# Reading a nanobody interface with a phosphoesterase

Target phosphoesterase, possibly a single domain: MIVAGEWWERQRDASAAVPGLPAATVRAWTASGRVRSVRVGGAVWVSMPDVLAADAQSRRRRRPGRAAPPPGV

Starting nanobody: QVKLQESGGGLVQPGESLTLSCAVSVRGFSIKPMGWYRQAPGKQREMVASIYLSGFLDYLDSVKGRFTVSRDNTKNTVKLQMNSLKPEDTAIYYCNADLFARIRIEDYWGQGTQVTVSS

The site centred on a target helix running from Pro49 through Ala53 and Gln57 to Arg60 and Arg61, with contributions from Trp7, the Ser32–Arg36 loop and the C-terminal tail. Numbering is sequential along each chain, following no antibody scheme.

All structures and binding outcomes here were computed, not measured. Each variant made swaps in the incumbent, the best nanobody so far.

## Variant 1

Lysine in place of Ser50, threonine in place of Tyr52, isoleucine in place of Leu53 and leucine in place of Ile103 were predicted to be very harmful. Tyr52 had hydrogen-bonded to target Arg34 and Arg61, perhaps beyond threonine's reach. The variant could not be placed reliably, so its contacts were unknown.

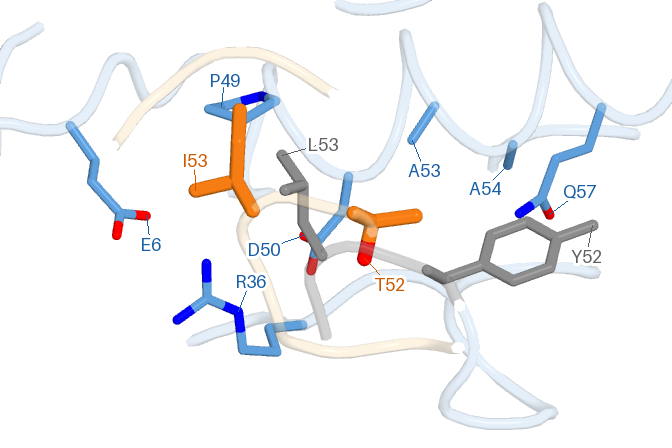
Threonine in place of Tyr52 and isoleucine in place of Leu53 near target Asp50 and Gln57, with old side chains gray, new ones orange and target residues blue. In every panel, a dashed line is a polar contact in that particular model; only those that persist from model to model count as bonds in the text.

## Variant 2

Glutamate in place of both Tyr52 and Asp58, methionine in place of Leu53 and arginine in place of Ile103 gave a much weaker predicted binder, with no dependable structure. Although glutamate complements arginine, it probably could not replace Tyr52's ring against target Arg34.

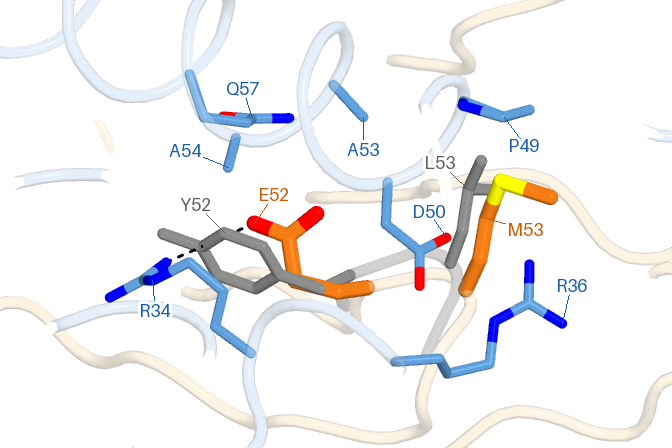
Glutamate and methionine replacing Tyr52 and Leu53, near target Arg34 and Ala53.

## Variant 3

A much weaker binder was expected from glutamate in place of Tyr52, aspartate in place of Asn96, tyrosine in place of Ile105 and tryptophan in place of Tyr108. Its position was uncertain. Besides losing Tyr52's ring, it may have crowded target Leu52 and Ala56, where Ile105 had rested.

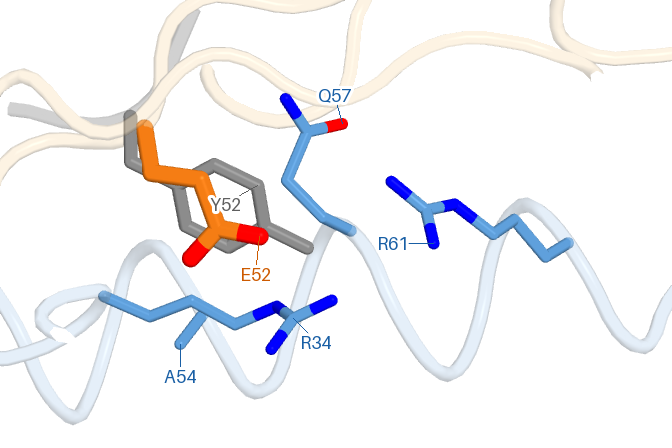
Glutamate replacing Tyr52, overlaid on the incumbent's pose near target Arg34 and Arg61.

## Variant 4

Glutamine in place of Ser50 and glutamate in place of Asn96 were predicted to do great harm. Ser50 had only grazed target Gln57 and Arg61, and Asn96 target Arg60. Longer side chains may have lacked room, though no trustworthy complex showed this.

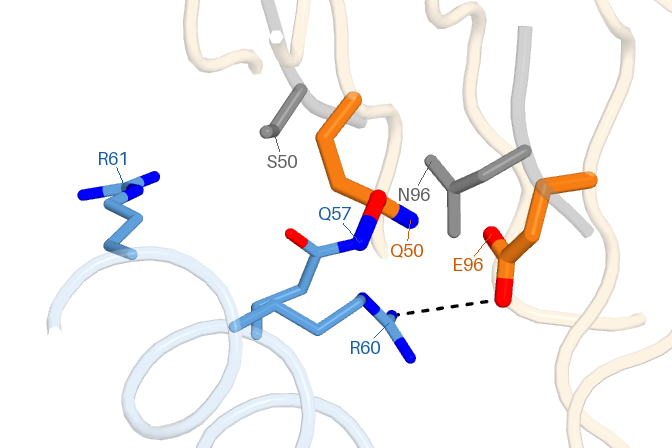
Glutamine and glutamate replacing Ser50 and Asn96, near target Gln57 and Arg60.

## Variant 5

With arginine in place of Leu53 and leucine in place of Tyr108, the nanobody was expected to bind far more weakly. Leu53 had lain against target Pro49, Asp50 and Ala53. The new contacts were unresolved, but nearby target Arg36 may have repelled the arginine.

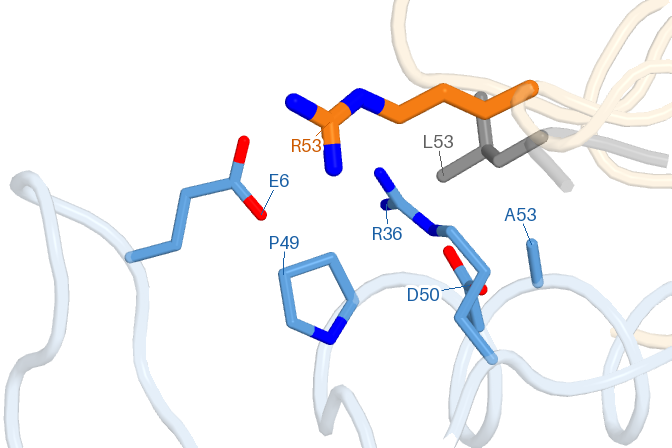
Arginine replacing Leu53, overlaid on the incumbent's pose near target Arg36 and Asp50.

## Variant 6

Aspartate in place of Met34 and leucine in place of Phe56 were predicted to be strongly harmful. No clear binding mode emerged. The variant lost the ring covering target Ser32, Gly33 and Arg34, while charge at the binder's barely contacting position 34 may have disturbed its fold.

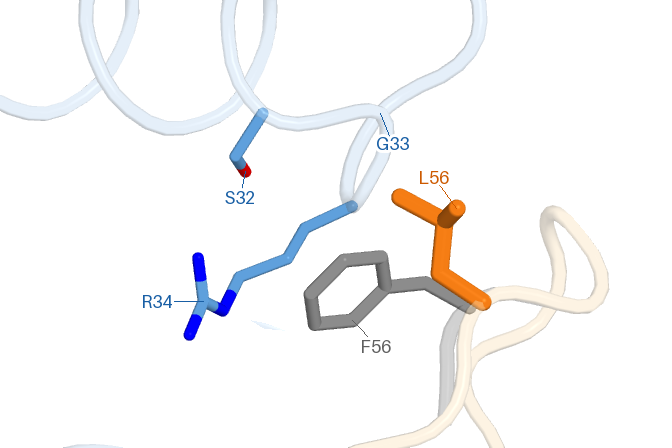
Leucine replacing Phe56, overlaid on the incumbent's pose beside target Ser32–Arg34.

## Variant 7

Lysine in place of Asn96 and asparagine in place of Asp98 sharply weakened predicted binding. The pair removed Asp98's salt bridge to target Arg60 and added positive charge nearby. Repulsion was plausible, but the modelled complex was too uncertain to tell.

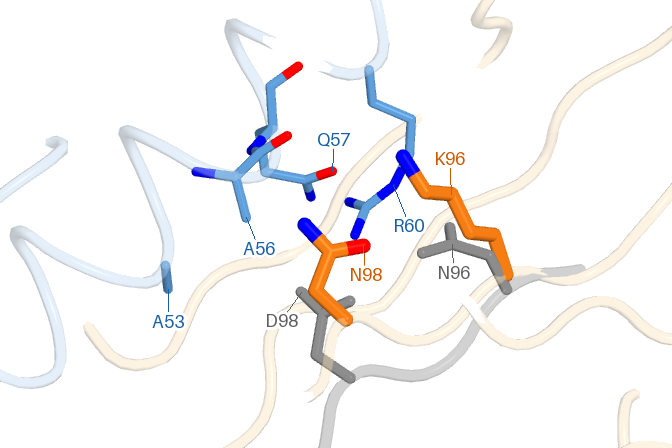
Lysine and asparagine replacing Asn96 and Asp98, overlaid on the incumbent's pose near target Arg60.

## Variant 8

Lysine in place of Phe56, threonine in place of both Ile103 and Asp107, and glutamate in place of Tyr108 were expected to make a far weaker binder. It found no convincing placement. Polar groups replaced side chains touching target Trp7 and Val73, and lysine probably suited target Arg34 poorly.

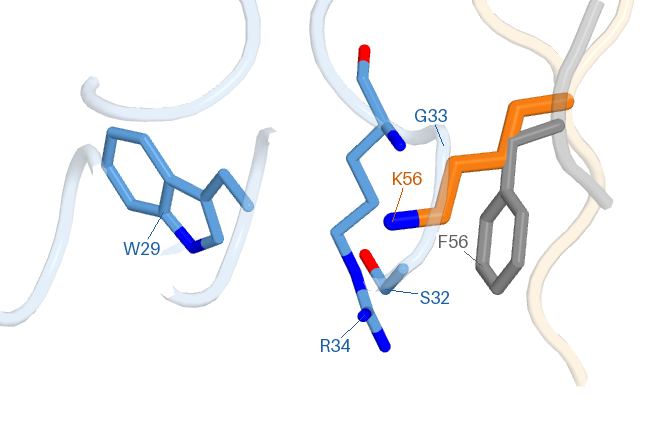
Lysine replacing Phe56, overlaid on the incumbent's pose near target Ser32 and Arg34.

## Variant 9

Isoleucine in place of both Pro33 and Leu99, tyrosine in place of Phe56 and leucine in place of Asp98 were predicted to be helpful. All four passed into the new incumbent.

In CDR1, Ile33 reached target Ala53 and Gln57, whereas proline had made no lasting contact. In CDR2, Tyr56 kept a ring against target Arg34 and added a hydrogen bond to it. In CDR3, Leu98 traded the salt bridge with target Arg60 for packing, while position 99 still lacked a steady partner.

The nanobody also shifted. Its Lys32 formed a salt bridge with target Glu6 but approached target Arg36, and its Tyr52 lost the hydrogen bond to target Arg34. Better coverage of the helix may have outweighed the losses, though no swap was isolated.

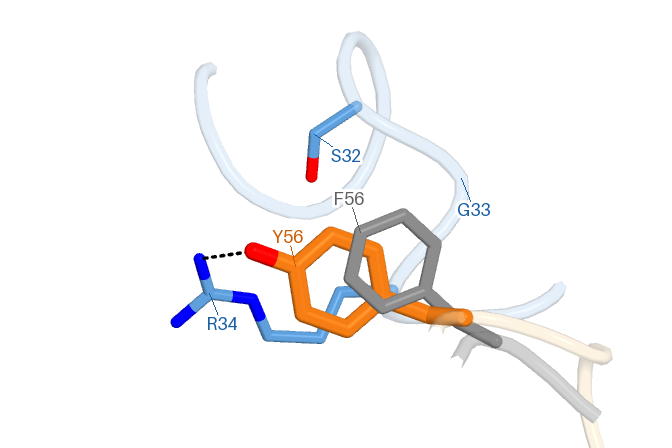
Tyrosine replacing Phe56, beside target Ser32, Gly33 and Arg34.

## Variant 10

Proline in place of Ser50 and glutamate in place of Asp58 were expected to give a much weaker binder than the new incumbent. Glu58 kept the salt bridge to target Arg61 and added one to Arg34, but Pro50 lost serine's hydrogen bond to target Gln57. That loss, or backbone strain from proline, may have dominated.

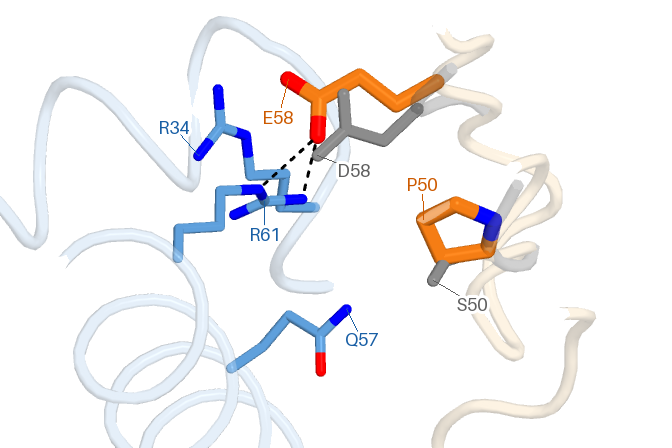
Proline and glutamate replacing Ser50 and Asp58, near target Arg34, Gln57 and Arg61.

## Variant 11

Substantial harm was predicted for threonine in place of Ser54, glutamine in place of Asn96, valine in place of Phe100 and serine in place of Asp107. Ser54 had hydrogen-bonded to the target backbone at Gly33 and Arg34, and Asn96 to target Arg60. Even similar side chains might upset such bonds, although the new geometry remained undetermined.

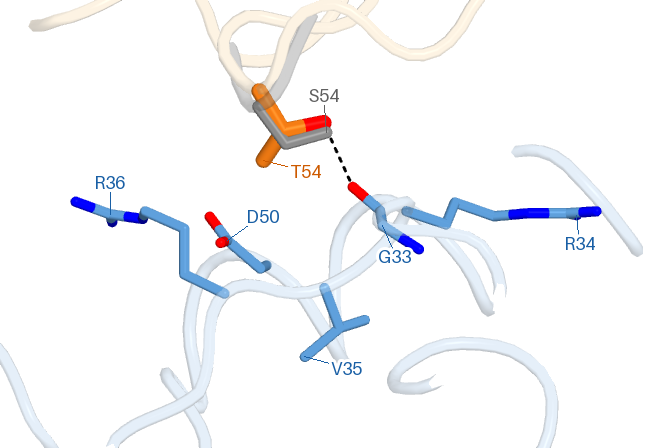
Threonine replacing Ser54, near target Gly33 and Arg34.

## Variant 12

Phenylalanine in place of Ser50 and lysine in place of Asp58 made a far weaker predicted binder, lacking a credible pose. Phenylalanine could not supply serine's hydrogen bond to target Gln57, and lysine probably turned attraction to target Arg61 into repulsion.

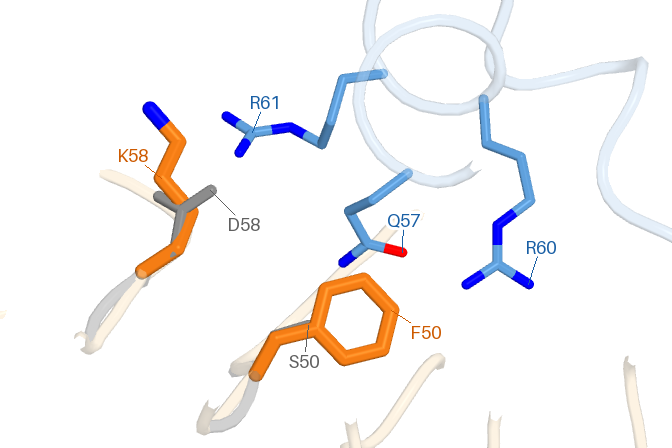
Phenylalanine and lysine replacing Ser50 and Asp58, overlaid on the incumbent's pose near target Gln57 and Arg61.

## Variant 13

Aspartate in place of Ser54 and serine in place of Asn96 were predicted to be highly harmful. The interface was poorly defined. Aspartate cannot donate hydrogen bonds to the target loop's backbone as Ser54 could, and Ser96 may have fallen short of target Arg60.

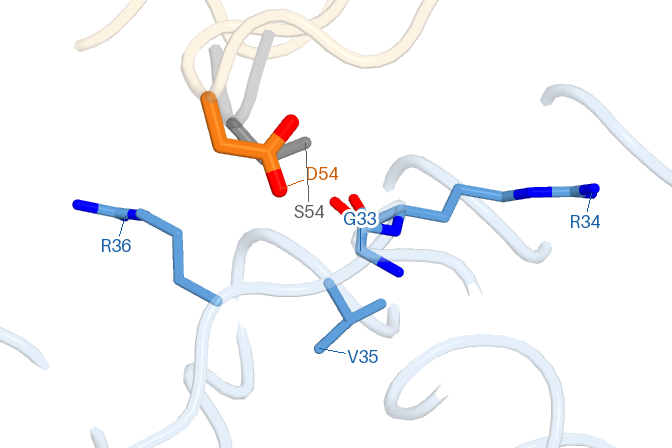
Aspartate replacing Ser54, overlaid on the incumbent's pose near target Gly33 and Arg34.

## Variant 14

With glutamine in place of Tyr56, proline in place of both Leu98 and Ile105, and leucine in place of Phe100, expected binding fell steeply. Phe100 and Ile105 had together covered target Pro49, Leu52 and Ala53. The prolines may have distorted CDR3, but no reliable arrangement was available to check.

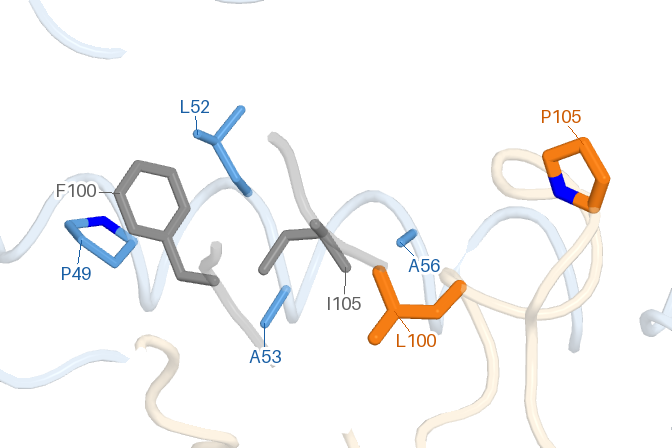
Leucine and proline replacing Phe100 and Ile105, overlaid on the incumbent's pose near target Pro49 and Leu52.

## Variant 15

Leucine in place of Phe29 and proline in place of Lys32 were expected to make a much stronger binder, which became the incumbent.

Pro32 kept lysine's packing against target Pro49 and Ala53, giving up the salt bridge to target Glu6 but removing a like charge beside target Arg36. Elsewhere, Leu98 gained contact with target Ala53 and Gln57, and Phe100 with target Trp7, while Met47 left target Arg61. Less repulsion and a stiffer CDR1 were plausible reasons. Position 29 made no steady contact before or after, but could have contributed indirectly.

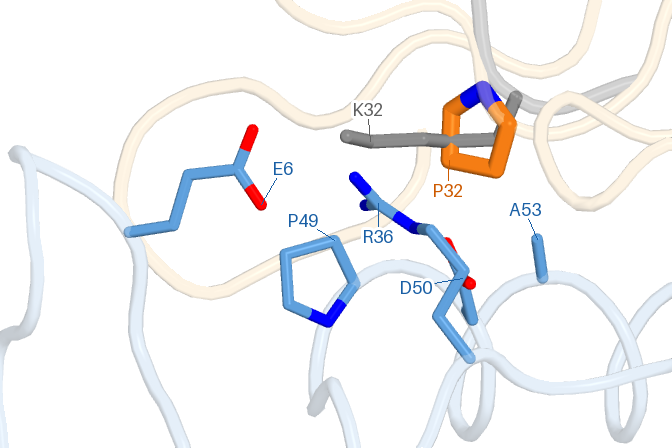
Proline replacing Lys32, near target Glu6, Arg36, Pro49 and Ala53.

## Variant 16

Tyrosine in place of Pro32, leucine in place of Ile33, isoleucine in place of Ser54 and valine in place of Ile105 were predicted to be severely harmful. The nanobody's orientation was doubtful. Reshaping the side chains around target Ala53 may have spoiled the fit, and Ile54 lacked a hydroxyl for the target loop.

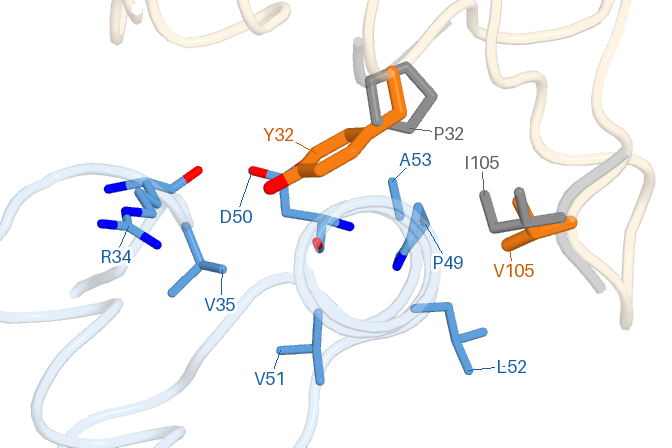
Tyrosine and valine replacing Pro32 and Ile105, overlaid on the incumbent's pose near target Pro49 and Ala53.

## Variant 17

Phenylalanine in place of Tyr52, tryptophan in place of Leu98, valine in place of Ile103 and glutamine in place of Ile105 yielded a much weaker predicted binder. Val103 lost a marginal touch on target Trp7 and Leu52. Yet Phe52 and Trp98 broadened their packing, Trp98 hydrogen-bonded to target Gln57, and Gln105 to the backbone of target Pro49. The contacts did not explain the decline.

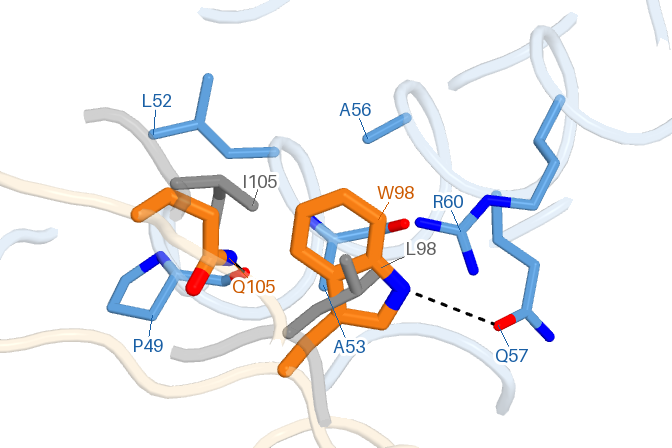
Tryptophan and glutamine replacing Leu98 and Ile105, near target Pro49, Ala53 and Gln57.

## What this target wants

Variant 15 was the best overall, expected to bind far more strongly than the start. It carried Leu29, Pro32, Ile33, Tyr56, Leu98 and Ile99.

Final nanobody: QVKLQESGGGLVQPGESLTLSCAVSVRGLSIPIMGWYRQAPGKQREMVASIYLSGYLDYLDSVKGRFTVSRDNTKNTVKLQMNSLKPEDTAIYYCNALIFARIRIEDYWGQGTQVTVSS

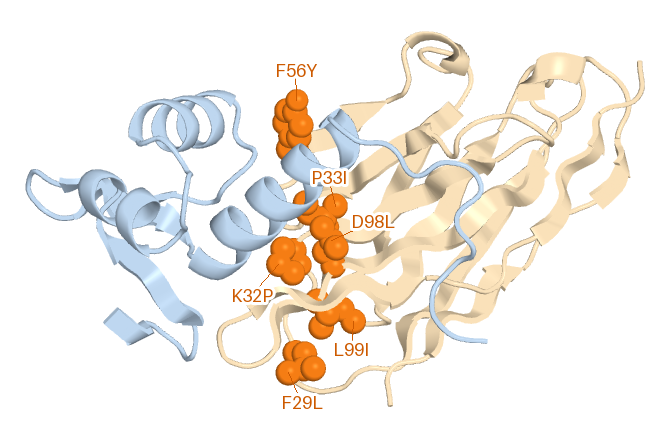
The final complex, with the target pale blue, the binder pale orange and changed side chains as orange spheres.

The predictions favored nonpolar coverage of the target helix from Pro49 to Gln57, supplied by binder Pro32, Ile33, Leu98, Phe100 and Ile105. At the target's Ser32–Arg36 loop, they favored the binder's aromatic Tyr52 and Tyr56, nonpolar Leu53 and small, hydrogen-bonding Ser54.

Polar partners completed the preferred interface: binder Ser50 and Tyr37 for target Gln57, binder Asp58 for target Arg61, and binder Tyr37, Asn96 and Asp107 for target Arg60, against which framework Trp109 also rested.

The predictions disfavored variants that put positive charge near the target's arginines, enlarged binder Ser50 or Ser54, removed interface rings or put prolines in CDR3. Extra salt bridges or hydrogen bonds did not guarantee improvement. Because swaps always came in groups, each single-position preference remained an inference.